The target is ribonuclease VapC from Actinomycetota.

Target sequence: MTTAAQTRPVLVDTNVASYMLVRSGEQRALWSEHLLGRVLVIAVQTRVELLALPLTNNWGERKANRLVETLEGLPVVPVDVEVQQRYVALSAWGRRTGHAIGQPAQVADRWIAATALAHDLELATQDGHFDGIPDLKRLPAV

Starting binder, 93 residues: KKSSSSSSSEEEEVADILFEMVLAVQRELINEKGDGNPKLEDVIKDFLEKNPKKAKKLFEFVAKKKGISIEEAKELFEEDPIAFFRLLRKLLR

No binding was measured for anything below; the structures and the effects on affinity are all computed.

The first variant carried S7->N, V22->D and L40->H on the starting design, and its predicted affinity fell a long way. In the starting design, V22 on helix 1 packed against the target's S32 and L36, and L40 on helix 2 covered the target's L36 and G37. S7, in a loop, had no steady contact. The variant had no reliable placement on the target. A likely contributor is D22, which puts a charge where a greasy side chain had met L36, but the three mutations can't be separated. The starting design stayed the working design.

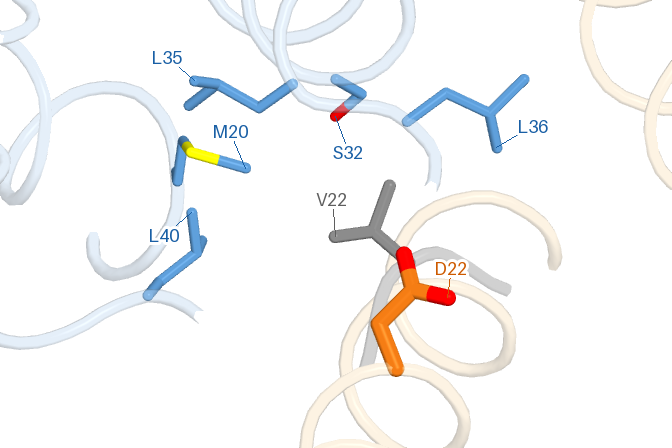
Close-up of V22->D near the target's M20, S32, L35, L36 and L40, with the old side chain in gray, the new one in orange and the target's residues in blue. These views use one predicted model apiece and draw its polar contacts as dashes; the text counts only contacts that most of the models share.

Next came Q26->Y, G36->N and F85->N, expected to make a much weaker binder. Q26, on helix 1, had lain against the target's V39 and L40, its side chain hydrogen-bonding to the backbone of L40. F85, on helix 5, had packed on the target's S32, E33 and L36, while G36 touched nothing steadily. No dependable pose came back. Tyrosine can't replace glutamine's amide and asparagine is a poor stand-in for a greasy ring, so either could have hurt. None of the three was kept.

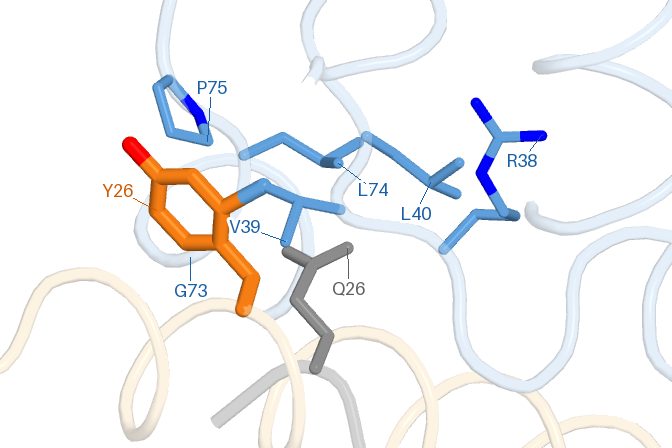
Close-up of Q26->Y with the target's R38, V39, L40, G73, L74 and P75.

L18->N was tested alone, and this single mutation was predicted to diminish binding severely. L18 sits on helix 1 and had only grazed the target's A29 and S32, yet the variant lost its confident placement. So light a contact doesn't fully explain so large a drop. One plausible reading is that a polar amide is unwelcome beside A29. The working design kept L18.

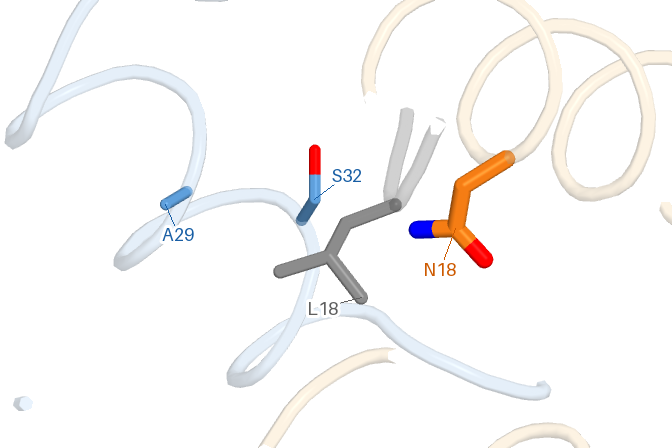
Close-up of L18->N with the target's A29 and S32.

With F19->Y and I82->V, the predicted effect was strongly negative. F19, on helix 1, had packed on the target's M20, L21 and R28; I82, on helix 5, had no steady contact with the target. Tyrosine keeps the ring but adds a hydroxyl, which may sit badly in that partly greasy spot. With no trustworthy pose for the variant, that remains a guess, and I82->V may have played a part. Both mutations were dropped.

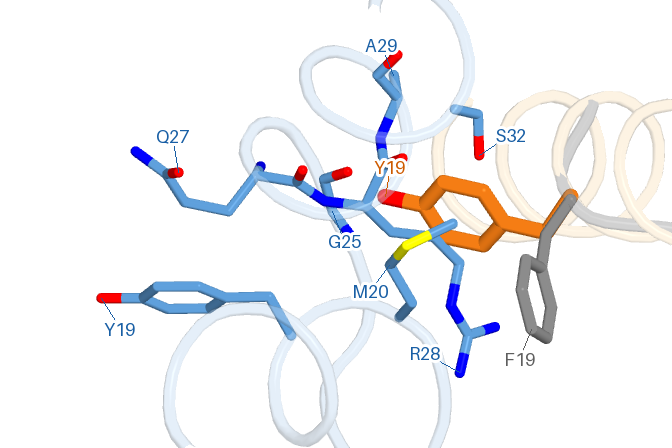
Close-up of F19->Y, the variant laid onto the earlier design's pose, with the target's Y19, M20, G25, Q27, R28, A29 and S32.

L40->F and D80->N together made a poorer predicted binder, a plain loss rather than a collapse in rank. L40 had rested on the target's L36 and G37, and D80, in a loop, had no steady contact. The variant's placement was uncertain, so its new contacts can't be read. Phenylalanine is greasy like leucine but bulkier, and may have been too big for the space. The working design was unchanged.

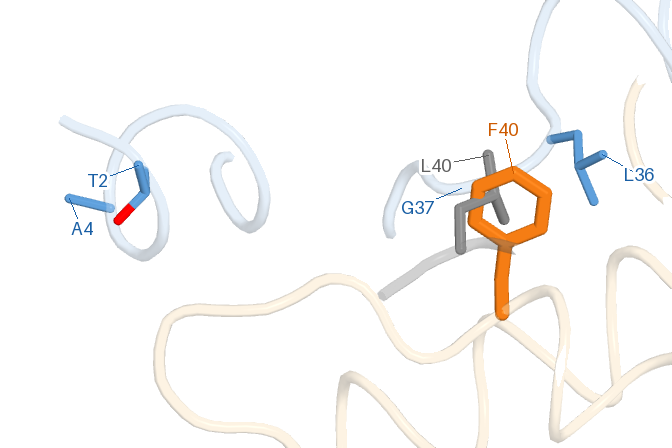
Close-up of L40->F with the target's T2, A4, L36 and G37.

The variant with F19->L, V22->E and R86->Y was expected to be a far weaker binder. F19 and V22 had the helix 1 contacts already described, and R86, on helix 5, had packed on the target's E33. Again the model gave no pose worth trusting. E22 would bring a negative charge to the greasy L36 side, and Y86 would remove a positive charge beside the acidic E33. Any of the three could be to blame, and none was carried forward.

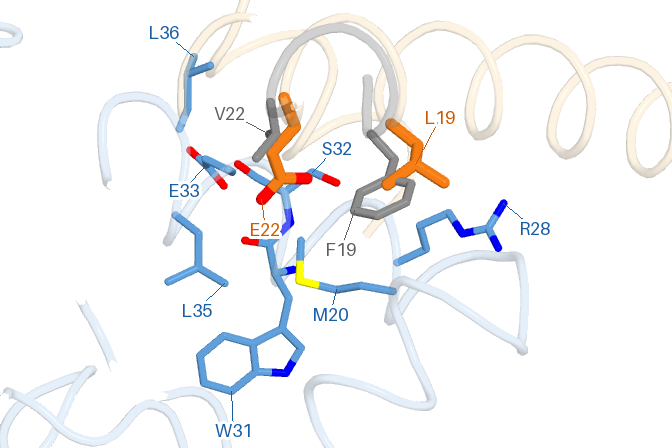
Close-up of F19->L and V22->E, the variant laid onto the earlier design's pose, with the target's M20, R28, W31, S32, E33, L35 and L36.

L40->H with F85->T left predicted affinity about where it was. H40 kept its contact with the target's G37 but lost L36, while T85 kept L36 and lost S32 and E33. Elsewhere, the binder's A15 came to pack on the target's A29, and R86 formed a salt bridge with E33. Those gains may have offset the trimmed contacts. With no clear improvement, the variant was not adopted.

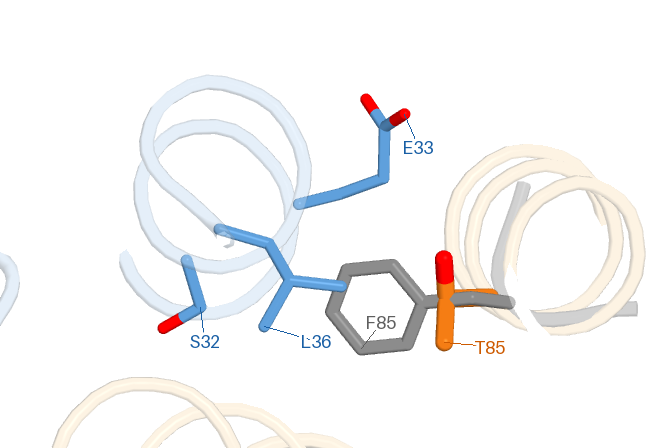
Close-up of F85->T with the target's S32, E33 and L36.

L40->V, R86->K and R93->Q were predicted to boost binding by a large margin, and all three were carried forward. V40 still packed on the target's L36, though no longer on G37. K86 kept the contact with E33, as a positive side chain should beside an acid. Q93, in the loop at the binder's end, now packed on E26, which R93 had only brushed. A15 also gained G25 and L29 gained R38, while V25 let go of L36. The slimmer valine may suit L36 better, but the credit belongs to the set.

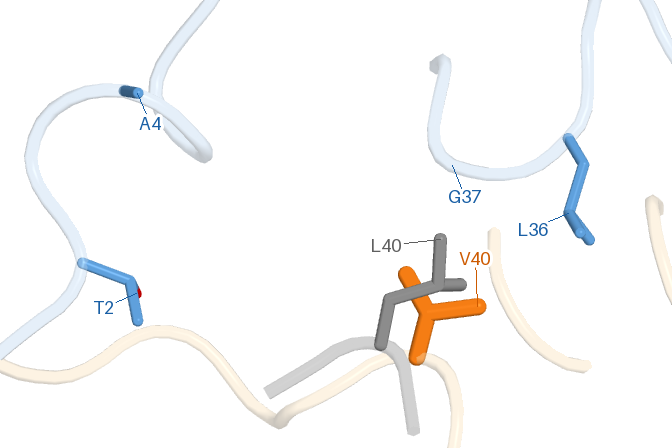
Close-up of L40->V with the target's T2, A4, L36 and G37.

L18->A, alone on the new working design, cut predicted affinity sharply. By now L18 packed properly on the target's A29; A18 only skimmed S32. Alanine is nonpolar too, so polarity can't be the issue here. The simplest inference is that it is too short to fill the space against A29. L18 stayed.

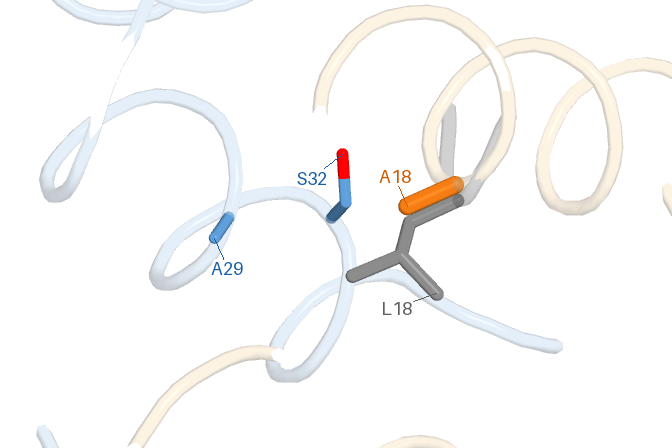
Close-up of L18->A with the target's A29 and S32.

P38->V and L92->V made a better predicted binder, a plain gain, and both became part of the working design. Position 38, in a loop, had no steady target contact before or after. On helix 5, L92 had only lightly touched the target's E26 and A29, whereas V92 packed on A29, as did A15 on helix 1. A more compact side chain may fit better against small A29, though the share owed to P38->V is unknown.

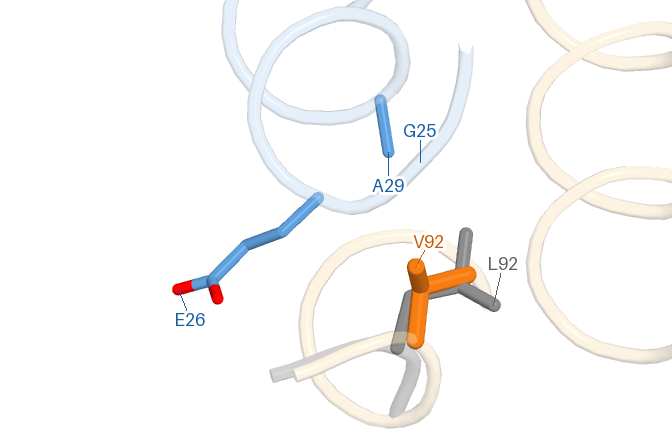
Close-up of L92->V with the target's G25, E26 and A29.

K39->Q and E78->L produced no clear change in predicted affinity. Q39, in a loop, lightly touched the target's T3 and A4, where K39 had made no steady contact; position 78, on helix 4, stayed clear of the target. V38 also packed on A5, and V40 gained a backbone-to-backbone hydrogen bond with T3. These extra contacts evidently bought little in the prediction, and the contacts don't say why. Neither mutation was kept.

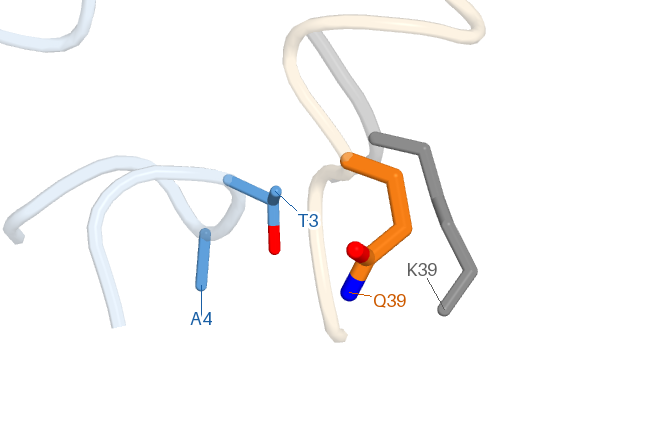
Close-up of K39->Q with the target's T3 and A4.

F19->M, a lone mutation, was predicted to improve binding plainly, and it joined the working design. F19 had packed on the target's M20, L21 and R28, with a hydrogen bond from its backbone to S32. M19 gave up L21 and that bond but packed on M20, R28, W31 and S32. V25 regained L36 and I30 reached G73, at the cost of E12's packing on S24 and A15's on G25 and R28. Methionine's long, flexible, greasy chain probably adapts better to this mixed surface than a rigid ring.

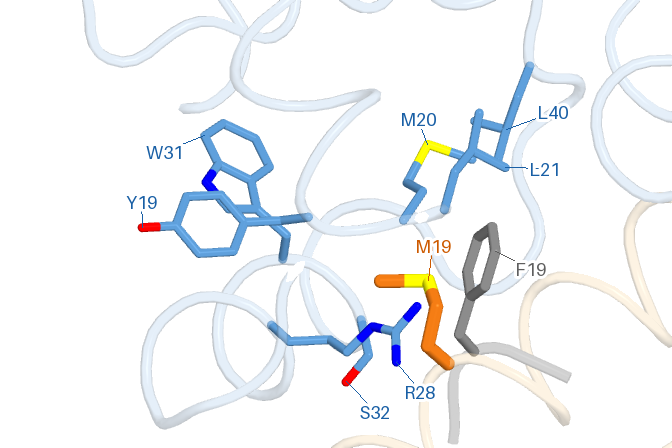
Close-up of F19->M with the target's Y19, M20, L21, R28, W31, S32 and L40.

M19->I and F85->W gave a much poorer predicted binder. I19 kept the target's M20, R28 and S32 but lost W31; W85 kept S32 and L36 but lost E33. D16, also on helix 1, lost its hydrogen bond to S24. Isoleucine is branched and shorter than methionine, which may explain the lost reach to W31, but the larger ring at 85 could equally be at fault. The working design kept M19 and F85.

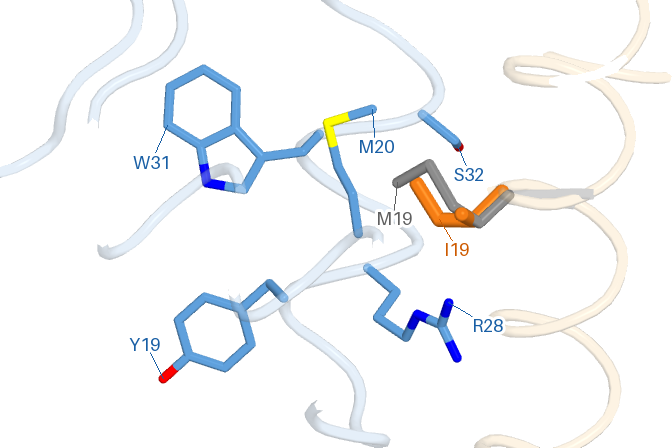
Close-up of M19->I with the target's Y19, M20, R28, W31 and S32.

V38->K, V40->K and E41->M together sent predicted affinity down steeply. K40 merely brushed the target's Q6, L36 and G37, where V40 had packed on L36. K38 lost a faint touch on T3, and M41, on helix 2, lost light contact with M1 and T2. A charged lysine is a poor partner for greasy L36, which makes V40->K a reasonable suspect, though not a proven one. All three were rejected.

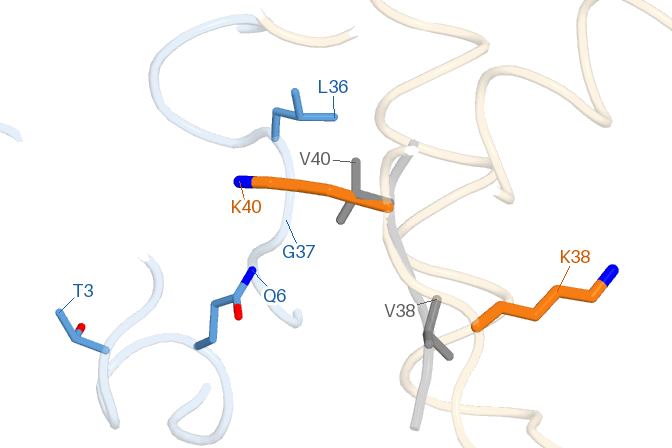
Close-up of V40->K and V38->K with the target's T3, Q6, L36 and G37.

I82->H and F85->S were expected to weaken binding greatly. S85 barely reached the target's E33 and L36 and lost S32 altogether. Position 82 had no steady contact either way, and V40 shifted from L36 to G37. Serine is small and polar, so it probably left the L36 side poorly covered, although I82->H may have contributed. The working design stood.

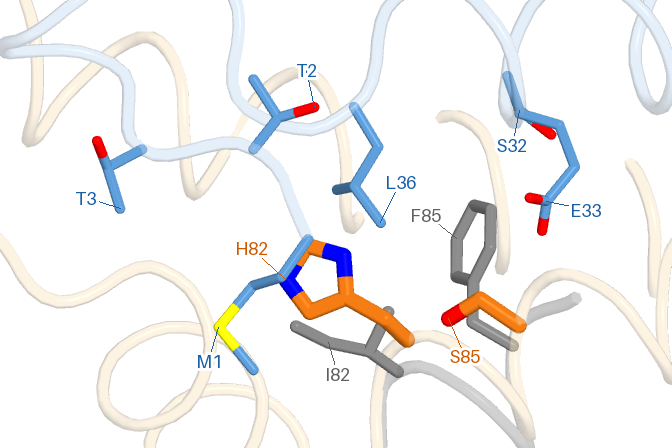
Close-up of F85->S and I82->H with the target's M1, T2, T3, S32, E33 and L36.

V22->I with E41->D had a strongly negative predicted effect, mild as both swaps look. V22 had packed on the target's S32, L35 and L36; I22 lost L35. D41 no longer touched M1 or T2. The losses spread along helix 1: A15 let go of A29, D16 lost its hydrogen bond to S24, and M19 lost W31. I82 did pick up T2. Isoleucine's extra bulk may have disturbed the helix's seat, but E41->D can't be excluded. Neither was kept.

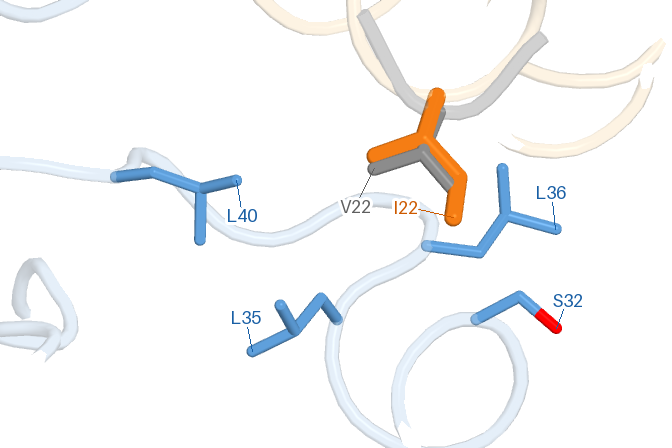
Close-up of V22->I with the target's S32, L35, L36 and L40.

E12->Q, tried alone, was predicted to be roughly neutral. In the working design, E12's backbone hydrogen-bonded to the target's S24; Q12 showed only slight contact with S24 and G25. The mutation removes a negative charge, and since that hardly mattered, the charge probably contributes little here. E12 was retained.

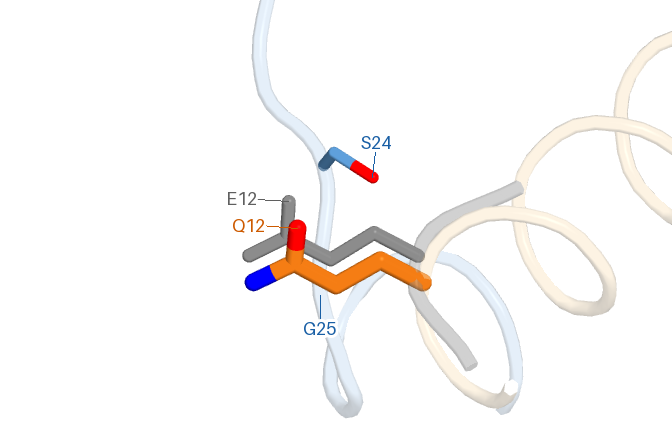
Close-up of E12->Q with the target's S24 and G25.

K66->L and F85->L gave a weaker expected binder, by a plain margin. K66, on helix 3, was away from the target before and after the change. F85 had covered the target's S32, E33 and L36, while L85 just grazed L36. Leucine is greasy but lacks the flat ring, which may be why it covered less, though K66->L came along too. The working design did not change.

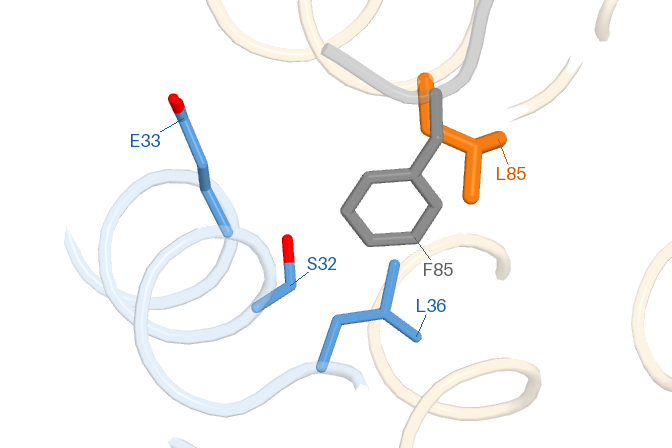
Close-up of F85->L with the target's S32, E33 and L36.

The best design overall was therefore the F19->M variant, which also carries L40->V, R86->K, R93->Q, P38->V and L92->V. Its predicted affinity is far above the starting design's, and its modelled interface is confident.

Best design: KKSSSSSSSEEEEVADILMEMVLAVQRELINEKGDGNVKVEDVIKDFLEKNPKKAKKLFEFVAKKKGISIEEAKELFEEDPIAFFKLLRKLVQ

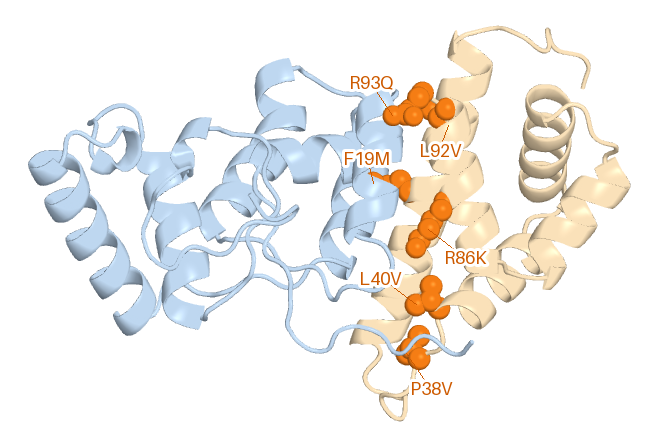
The whole complex, target in pale blue and binder in pale orange, with the side chains that differ from the starting design as orange spheres.

What the predictions favor is a greasy helix 1 laid along the target's A29, S32 and L36, with charged contacts at its edges. The firmest lessons come from single mutations. Position 18 wants leucine against A29, since both asparagine and alanine cost a great deal. Position 19 favors methionine over phenylalanine; tyrosine, leucine and isoleucine also did badly there, but always in company.

Other lessons are less certain. At 22, keep valine: aspartate, glutamate and even isoleucine appeared only in variants that fell far. At 40, a compact greasy valine facing L36 looks best, while phenylalanine and lysine came with losses; histidine appeared once in a steep drop and once in a neutral result. At 85, phenylalanine is the safe choice, as asparagine, serine, tryptophan and leucine all accompanied losses, though threonine, paired with L40->H, was tolerated. Keep Q26 for its side-chain hydrogen bond to the backbone of L40 and G73.

For charge, place positive side chains by the target's E33, as K86 and R89 do, and a negative one by R28, where D16 forms a salt bridge. Avoid putting charge against L36, and don't expect added contacts around T3 to A5 to help much by themselves.